Student: The target is the probable chemoreceptor glutamine deamidase CheD from Bacteria division CPR2, possibly just one domain of it.

Target sequence: MESIEVGMGKLYIAEAPLTLSTSGIGSCIAVCLWSQATKIGGLAHVMLPKRPEGLANLTECDLRYSDVSIHLMVRELESRGVAKSGLIAKIVGGASMFPGLQARSQQMGQKNIEAVKQILEELKIPLSASEIGGTAGRAVSFDIANGIVTVRMTI

Starting nanobody: DVQLVESGGGLVQPGGSLRLSCAASGRTLSTYATGWFRQAPGKEREFVVAIRWNGNTYDAVSLEGRFTISRDNAKNTVYLQINSLRPEDTAVYYCASERVWFSLDPGFEGNYAYWGQGTLVTVSS

Computed backbone of the complex, before any changes:
């Protein structure tokens, strides 16, 4: 089975029968979008919530941000004829990895979850499954042929 | 089943020009990004230029725009025009095609799954 690793802050769009994988998911989110009709999907490994208003021009191409990555992924899918109305989403991550740290750093996982969910809702892309929150690190394998996202805990 | 065949290499004088071709079978090149890479003797293979499905191009800044990629969709062929050739351009030139529809960095060698066998360009003084 061929697999392509999607690093932090990276984004790939592929067709069946490829698999997209990503690891090192703590407070980050793996965002998987899938089109059953075309057997095409994308995986973005996002690290930050939405861009702050005051930094929008400085971060417009910064794929670490959820809004940049998800909007780019949808735009690239649509520009090639994949209907947004046929997309579903699955997300993994948003853990609170260091519970003894400052409250701000402990909440980054929660902020990422909230941002990704809000972006998907605004785009009208249904969230069909999630494995989010908690304190465990995760690794993800996204099989584009069937849309199955496999999650492995990595502590 | 995906095959890429480069052609057009040869011996050229400094300052000359050369056009390389990359003909594909088993996939439609306009669906995926296609890149040119080169490997000089004793060096790592390096990115030269790429063209995305929509015709947008991305080139290595260090090569100063002397390398131009184009695509003929009817012939399922990608070209590399090399101008103002220098002795340091001597290398085996490879055509490659991405396995995925989209990646952020079409200059990253790791994104390419299908490679031609290469064509040698020699620039001699």
């Amino acid at each position: 089975m061929e697999s392509i690793e999607v690093g932090m802050g990276k984004l790939y769009i592929a067709e069946a029968p490829l698999t997209l994988s990503t690891s090192g998911i703590g407070s980050c989110i793996a965002v998987c979008l899938w089109s059953q009709a075309t057997k095409i999907g994308g995986l973005a490994h996002v690290m930050l919530p939405k861009r702050p208003e005051g930094l929008a021009n400085l971060t417009e191409c910064d794929l670490r941000y959820s809004d940049v990555s998800i909007h780019l992924m949808v735009r690239e899918l649509e520009s090639r004829g994949v209907a947004k109305s046929g997309l579903i989403a699955k997300i993994v991550g948003g853990a609170s990895m260091f519970p003894g740290l400052q409250a701000r750093s402990q909440q980054m996982g929660q902020k990422n979850i909230e941002a990704v969910k809000q972006i998907l809702e605004e785009l009208k892309i249904p969230l069909s499954a999630s494995e989010i929150g908690g304190t465990a690190g995760r690794a993800v394998s996204f099989d584009i042929a069937n849309g199955i996202v496999t999650v492995r805990m990595t502590i | 089943d995906v095959q890429l065949v480069e052609s057009g290499g040869g011996l050229v004088q400094p300052g000359g020009s050369l056009r390389l071709s990359c003909a594909a079978s088993g996939r439609t090149l306009s669906t995926y990004a296609t890149g040119w890479f080169r490997q000089a003797p004793g060096k790592e293979r390096e990115f030269v230029v790429a063209i995305r499905w929509n015709g947008n191009t991305y080139d290595a800044v260090s090569l100063e725009g002397r390398f131009t990629i184009s695509r003929d969709n009817a012939k399922n062929t990608v070209y590399l025009q090399i101008n103002s050739l220098r002795p340091e351009d001597t290398a085996v030139y490879y055509c490659a095609s991405e396995r995925v529809w989209f990646s952020l960095d079409p200059g990253f060698e790791g994104n390419y799954a299908y490679w031609g066998q290469g064509t040698l360009v020699t620039v001699s003084s």

How does this design sit on the target?

Tutor: It has no reliably predicted placement. Every structure and outcome we discuss is computed, and none is measured. Residues are numbered sequentially along each chain, without an antibody numbering scheme, and each step mutates the running best.

Student: What does R99L, in the nanobody's CDR3, do?

Tutor: It ranks better and becomes the running best. The design now has a credible pose, with L99 against the target's E2, I4 and L18. I4 and L18 are hydrophobic, so a leucine plausibly suits them better than a charged arginine.

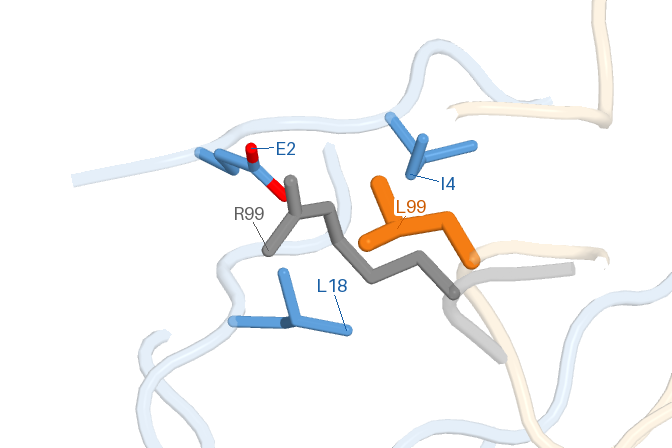
R99L is shown near the target's E2, I4 and L18, with the old side chain gray, the new one orange and target residues blue. Here and below, any dashes link polar atoms that lie close in one sampled model; the description keeps to bonds found in a majority of the models.

Student: What about Y114V, further along CDR3?

Tutor: That is computed to be unfavorable, so Y114 stays. The tyrosine makes no consistent contact with the target, yet with valine the pose becomes uncertain. The contacts don't explain this.

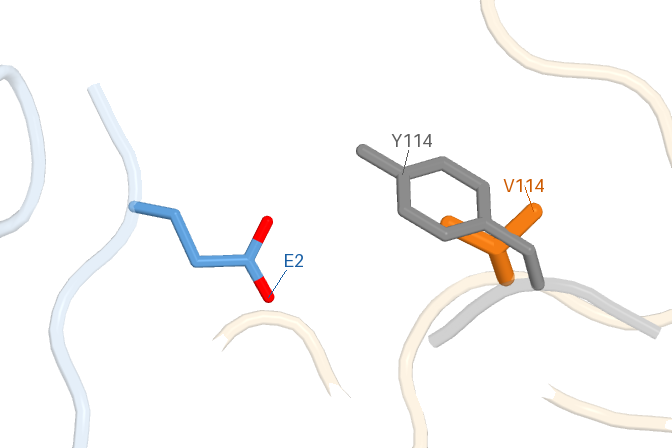
Y114V is shown with the target's E2.

Student: And V100I, which adds a single carbon to CDR3?

Tutor: It ranks far worse and is dropped. V100 rests against the target's Y12 and A14, while the isoleucine variant has no dependable placement. The extra bulk may be hard to accommodate in this version of the loop.

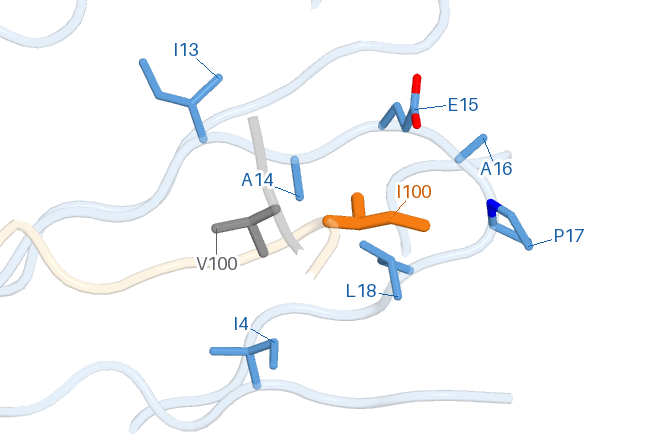
V100I is overlaid on the earlier design's pose, among target residues including I4, A14 and L18.

Student: How does its neighbor respond to W101S?

Tutor: A large drop in affinity is expected, and W101 remains. The tryptophan lies against the target's I13, E15, I40, R80 and V82 and hydrogen-bonds to E15, while its backbone bonds to R80 and to the backbone of I13. With serine, no clear pose emerges. Serine could make the same backbone bonds, so the missing hydrophobic bulk is the likelier cause.

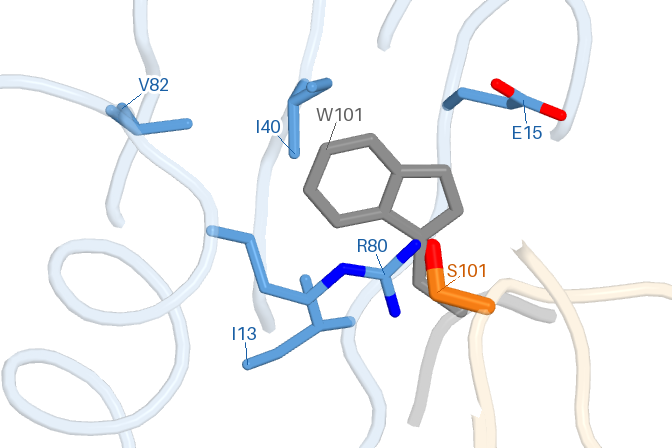
W101S is overlaid on the earlier design's pose, with the target's I13, E15, I40, R80 and V82.

Student: Suppose CDR3 takes N111E.

Tutor: The design ranks worse, so N111 is retained. Asparagine touches the target's Y12 and hydrogen-bonds to it, whereas the glutamate variant cannot be placed with confidence. A longer, charged side chain may fit that arrangement poorly.

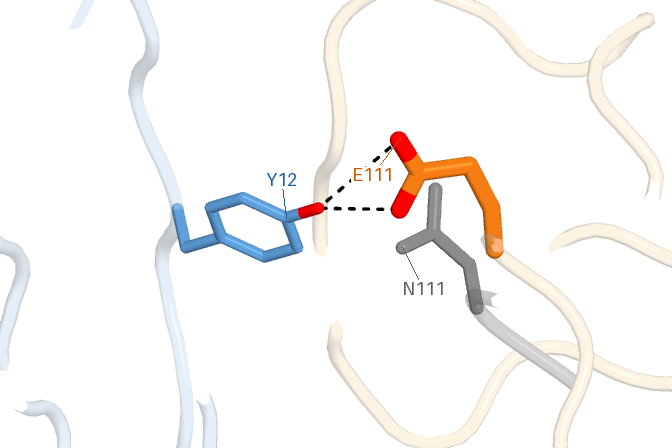
N111E is shown beside the target's Y12.

Student: What happens with S103V, also in CDR3?

Tutor: It is expected to reduce affinity and is set aside. S103 leans on the target's Y12 too, and valine leaves the pose in doubt. Perhaps this spot favors something small or polar, though the contact alone cannot establish that.

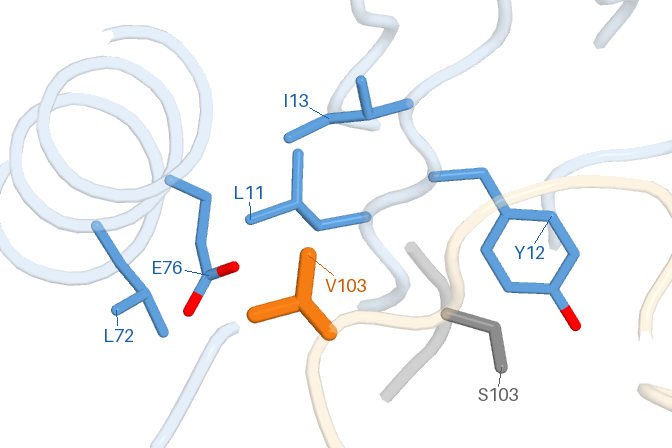
S103V is shown with the target's L11, Y12, I13, L72 and E76.

Student: What if T31E in CDR1 comes together with L99N and W101D?

Tutor: The combination is computed to be strongly unfavorable and is discarded. Beforehand, the backbone of T31 hydrogen-bonds to the target's R80, L99 covers its I4 and L18, and W101 reaches its I13 and I40. Afterwards there is no trustworthy pose. Making hydrophobic contact residues polar is a plausible cause, but the blame cannot be assigned to one mutation.

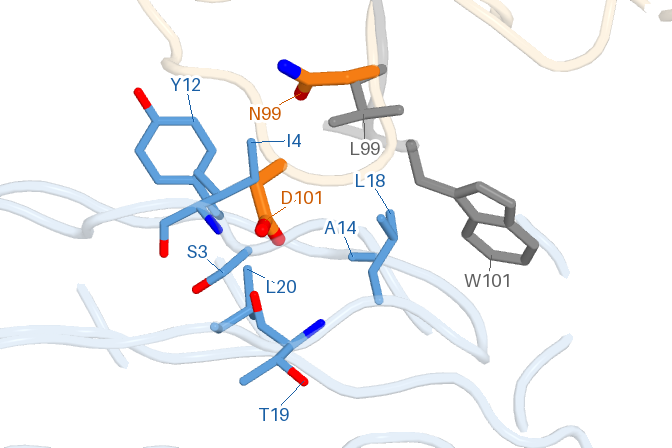
W101D and L99N are overlaid on the earlier design's pose, near target residues including I4, Y12, A14 and L18.

Student: And W101I on its own?

Tutor: This ranks better, giving a new running best. Isoleucine keeps the backbone bonds to the target's I13 and R80, still touches I13, E15, I40 and R80, and adds A14. The V82 contact and the hydrogen bond to E15 go, as does the contact between the binder's F102 and the target's L72. Isoleucine is hydrophobic and at home in extended backbone, which may suit pairing with the target's strand.

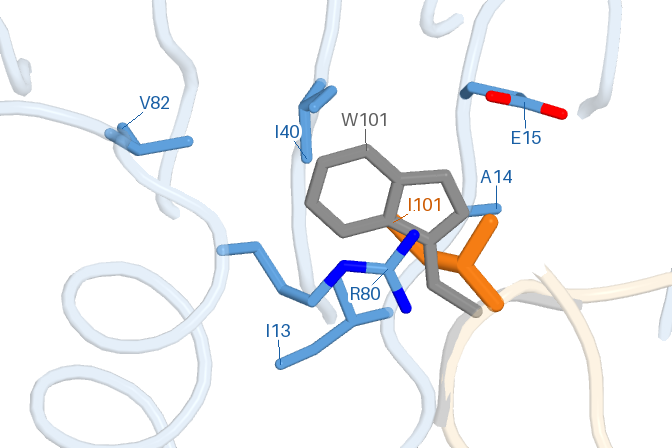
W101I is shown with the target's I13, A14, E15, I40, R80 and V82.

Student: How do T31S, V100G and N111D fare together?

Tutor: They rank far worse, and none is kept. In the running best, T31 only grazes the target's R80, V100 meets its Y12 and A14, and N111 hydrogen-bonds to Y12. The variant has no convincing placement. Glycine removes a hydrophobic side chain and may loosen the loop, but its effect is not isolated here.

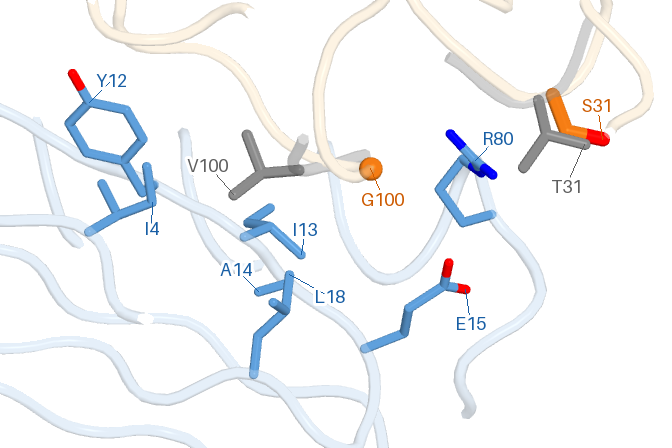
V100G and T31S are overlaid on the earlier design's pose, with target residues including Y12, A14 and R80.

Student: What does F102A do to CDR3?

Tutor: It is expected to reduce affinity sharply, so F102 stays. Phenylalanine bridges the target's strand residues L11 and I13 and its helix residue E76, and pairs with I13 backbone to backbone. With alanine the pose is unresolved, probably because a methyl group cannot fill the space between strand and helix.

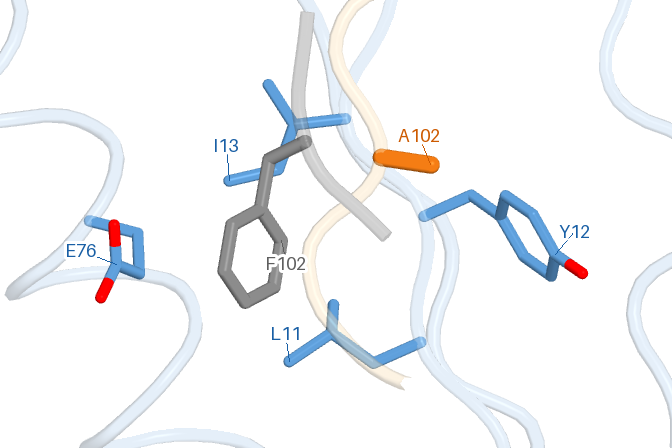
F102A is overlaid on the earlier design's pose, with the target's L11, Y12, I13 and E76.

Student: And W53L, over in CDR2?

Tutor: The result is computed to be highly unfavorable, and the tryptophan is retained. W53 lies against the target's S79 and R80, while the leucine variant lacks a reliable pose. A broad aromatic face suits an arginine's flat, charged end, which leucine presumably cannot match.

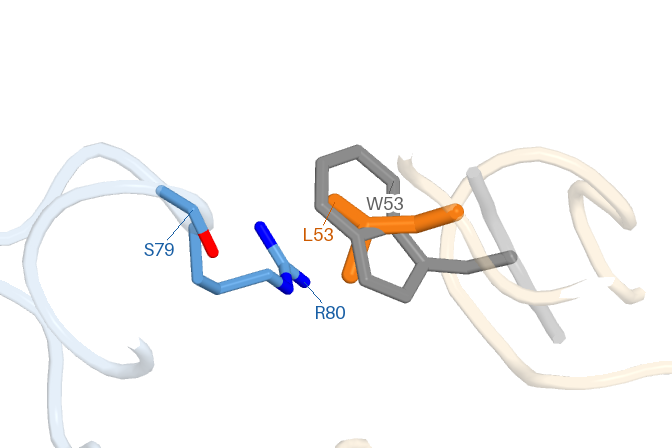
W53L is shown with the target's S79 and R80.

Student: What comes of combining T31P, L99I and S103H?

Tutor: That set ranks far worse and is dropped. T31 brushes the target's R80, L99 meets its E2, I4 and L18, and S103 touches its Y12, but the variant's placement is too uncertain to give new contacts. Proline restricts the backbone, isoleucine shifts a branch and histidine adds bulk, so any of them could contribute.

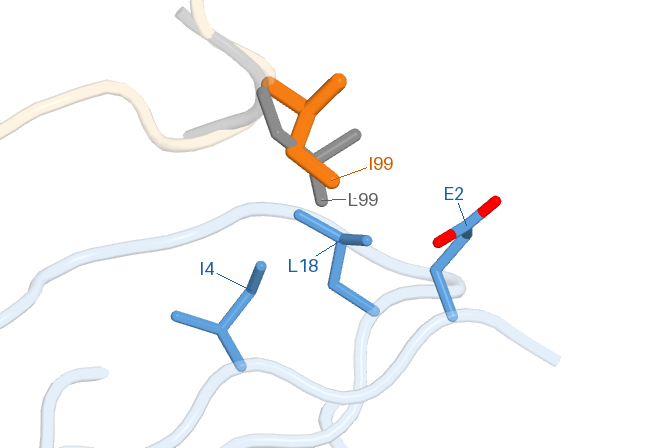
L99I is shown with the target's E2, I4 and L18.

Student: How about T31R alone?

Tutor: It is expected to enhance affinity and joins the running best. Where threonine only skims the target's R80, arginine forms a salt bridge with its E15. That long reach to an opposite charge probably outweighs the contact lost between the binder's I101 and the target's A14.

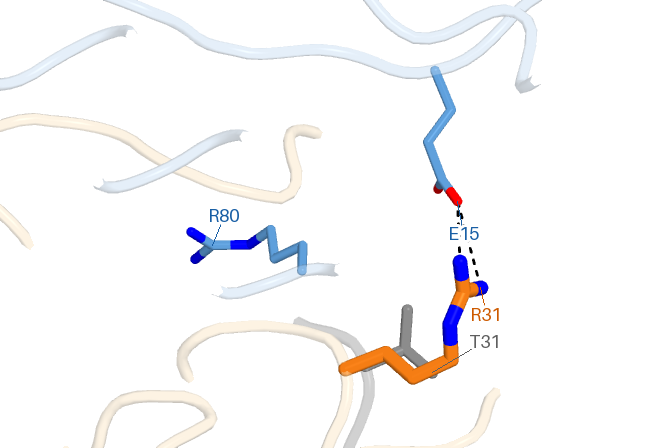
T31R is shown with the target's E15 and R80.

Student: What about L99I, F102M and L104P, all in CDR3?

Tutor: Together they rank worse, leaving the running best unchanged. I99 keeps the target's I4 and L18 but loses E2. M102 holds the I13 backbone pairing and trades L11 for L72. P104 keeps K10 and gains Y12, but gives up leucine's contacts with L11 and L63.

Elsewhere, the binder's Y32 gains the target's E15 and V100 gains I4, but I101 loses its backbone bond to R80, and R31 comes close to that like-charged residue. Poorer hydrophobic coverage and repulsion may both matter, with no single mutation shown to be responsible.

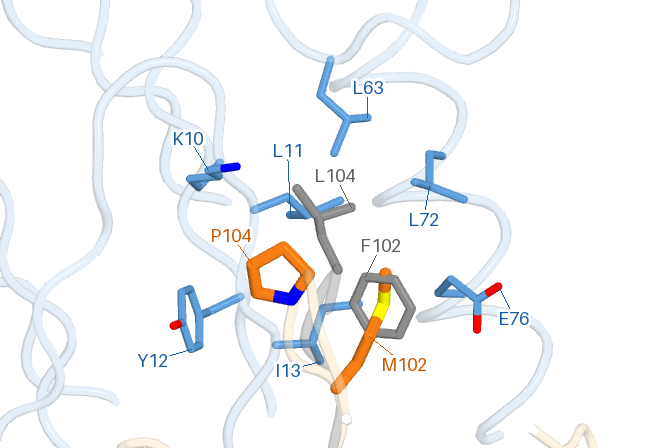
F102M and L104P are shown with target residues including K10, L11, I13, L63 and L72.

Student: What does V100I do now that I101 and R31 are present?

Tutor: It is again computed to be strongly unfavorable, so valine remains. V100 sits against the target's Y12, and isoleucine leaves the pose undetermined. The loop may still be unable to house the larger residue.

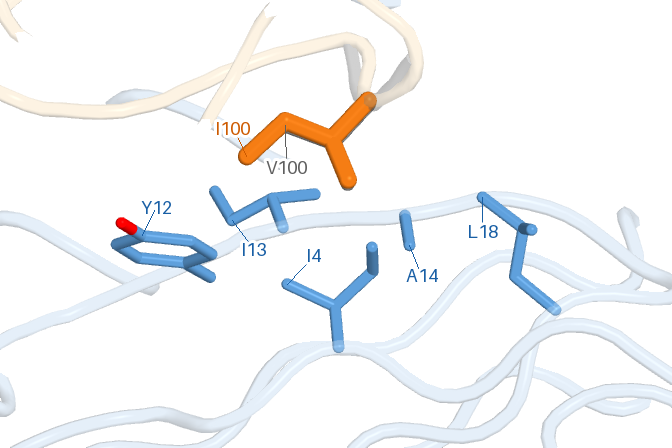
V100I is shown with the target's I4, Y12, I13, A14 and L18.

Student: And V100I together with G107P and Y114G?

Tutor: This ranks better, and all three enter the running best. I100 touches the target's I4 as well as Y12. The binder's I101 regains A14, and F102 and L104 both reach L72, while W53 loses S79, I101 loses I40 and L104 loses K10.

Positions 107 and 114 make no lasting target contact before or after. Since V100I alone ranks far worse in the same background, one or both of its companions must matter, perhaps by reshaping CDR3: proline stiffens a backbone and glycine frees it.

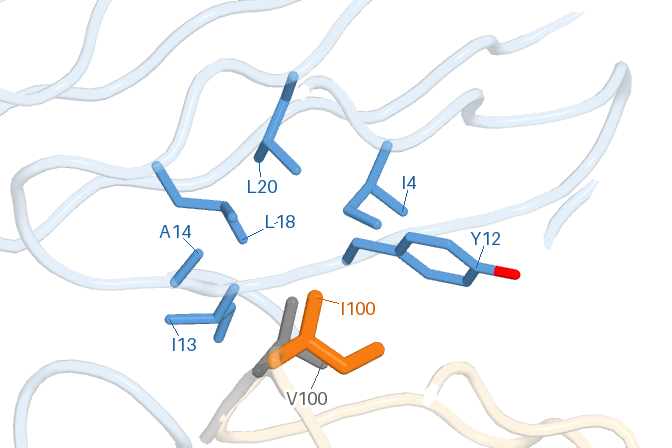
V100I is shown among target residues including I4, Y12, A14 and L18.

Student: What is the effect of N111D by itself?

Tutor: It ranks about the same, and N111 is kept. In this design asparagine touches the target's I4, and so does aspartate. Their shapes are similar, and the added charge seems to matter little here.

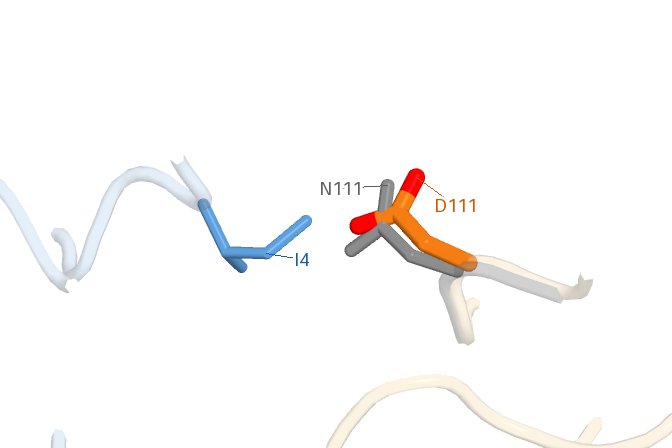
N111D is shown beside the target's I4.

Student: And I101Y?

Tutor: It is expected to reduce affinity, so isoleucine stays. Tyrosine preserves the backbone pairing with the target's I13 and picks up E15 and I40, but loses A14 and the backbone bond to R80. As with tryptophan, the ring may fit less well than a compact branched side chain.

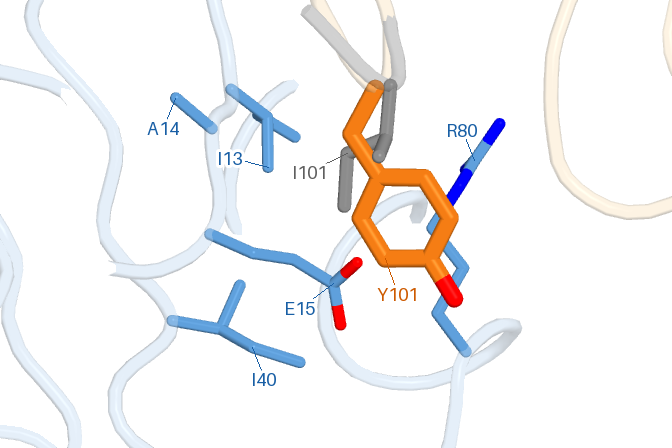
I101Y is shown with the target's I13, A14, E15, I40 and R80.

Student: Which design comes out best overall?

Tutor: The one carrying T31R, R99L, V100I, W101I, G107P and Y114G. It ranks far better than the start and has a confidently predicted interface.

Its sequence is: DVQLVESGGGLVQPGGSLRLSCAASGRTLSRYATGWFRQAPGKEREFVVAIRWNGNTYDAVSLEGRFTISRDNAKNTVYLQINSLRPEDTAVYYCASELIIFSLDPPFEGNYAGWGQGTLVTVSS

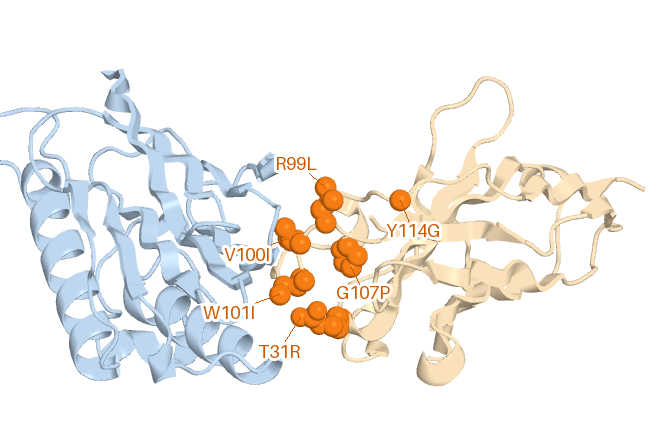
The whole final complex is shown with the target pale blue, the binder pale orange and side chains that differ from the start as orange spheres.

Student: So what does this target want from a binder?

Tutor: The predictions favor a CDR3 that pairs with the target's strand at I13, through the backbone of binder positions 101 and 102, and lays hydrophobic side chains around it. Isoleucine does best of those tried at 101, and phenylalanine at 102 spans the target's L11 and I13 and its helix residues L72, E76 and R80. Leucine at 99 covers the target's I4, and leucine at 104 meets L63 and L72. Isoleucine at 100 reaches I4 and Y12, but is favored only alongside the changes at 107 and 114.

Around that core, the predictions favor arginine at 31 for the target's E15, tryptophan at 53 against R80, and serine at 103 beside Y12. The modelled interface also has the binder's Y32 hydrogen-bonding to E15, and its D105 forming a salt bridge with K10 and a hydrogen bond with Y12, though neither is varied.

They disfavor arginine at 99, serine or tyrosine at 101, stripping the rings from 53 or 102, and valine at 103. They also warn against treating loop residues that miss the target as free to change, since those can decide how a contact mutation fares.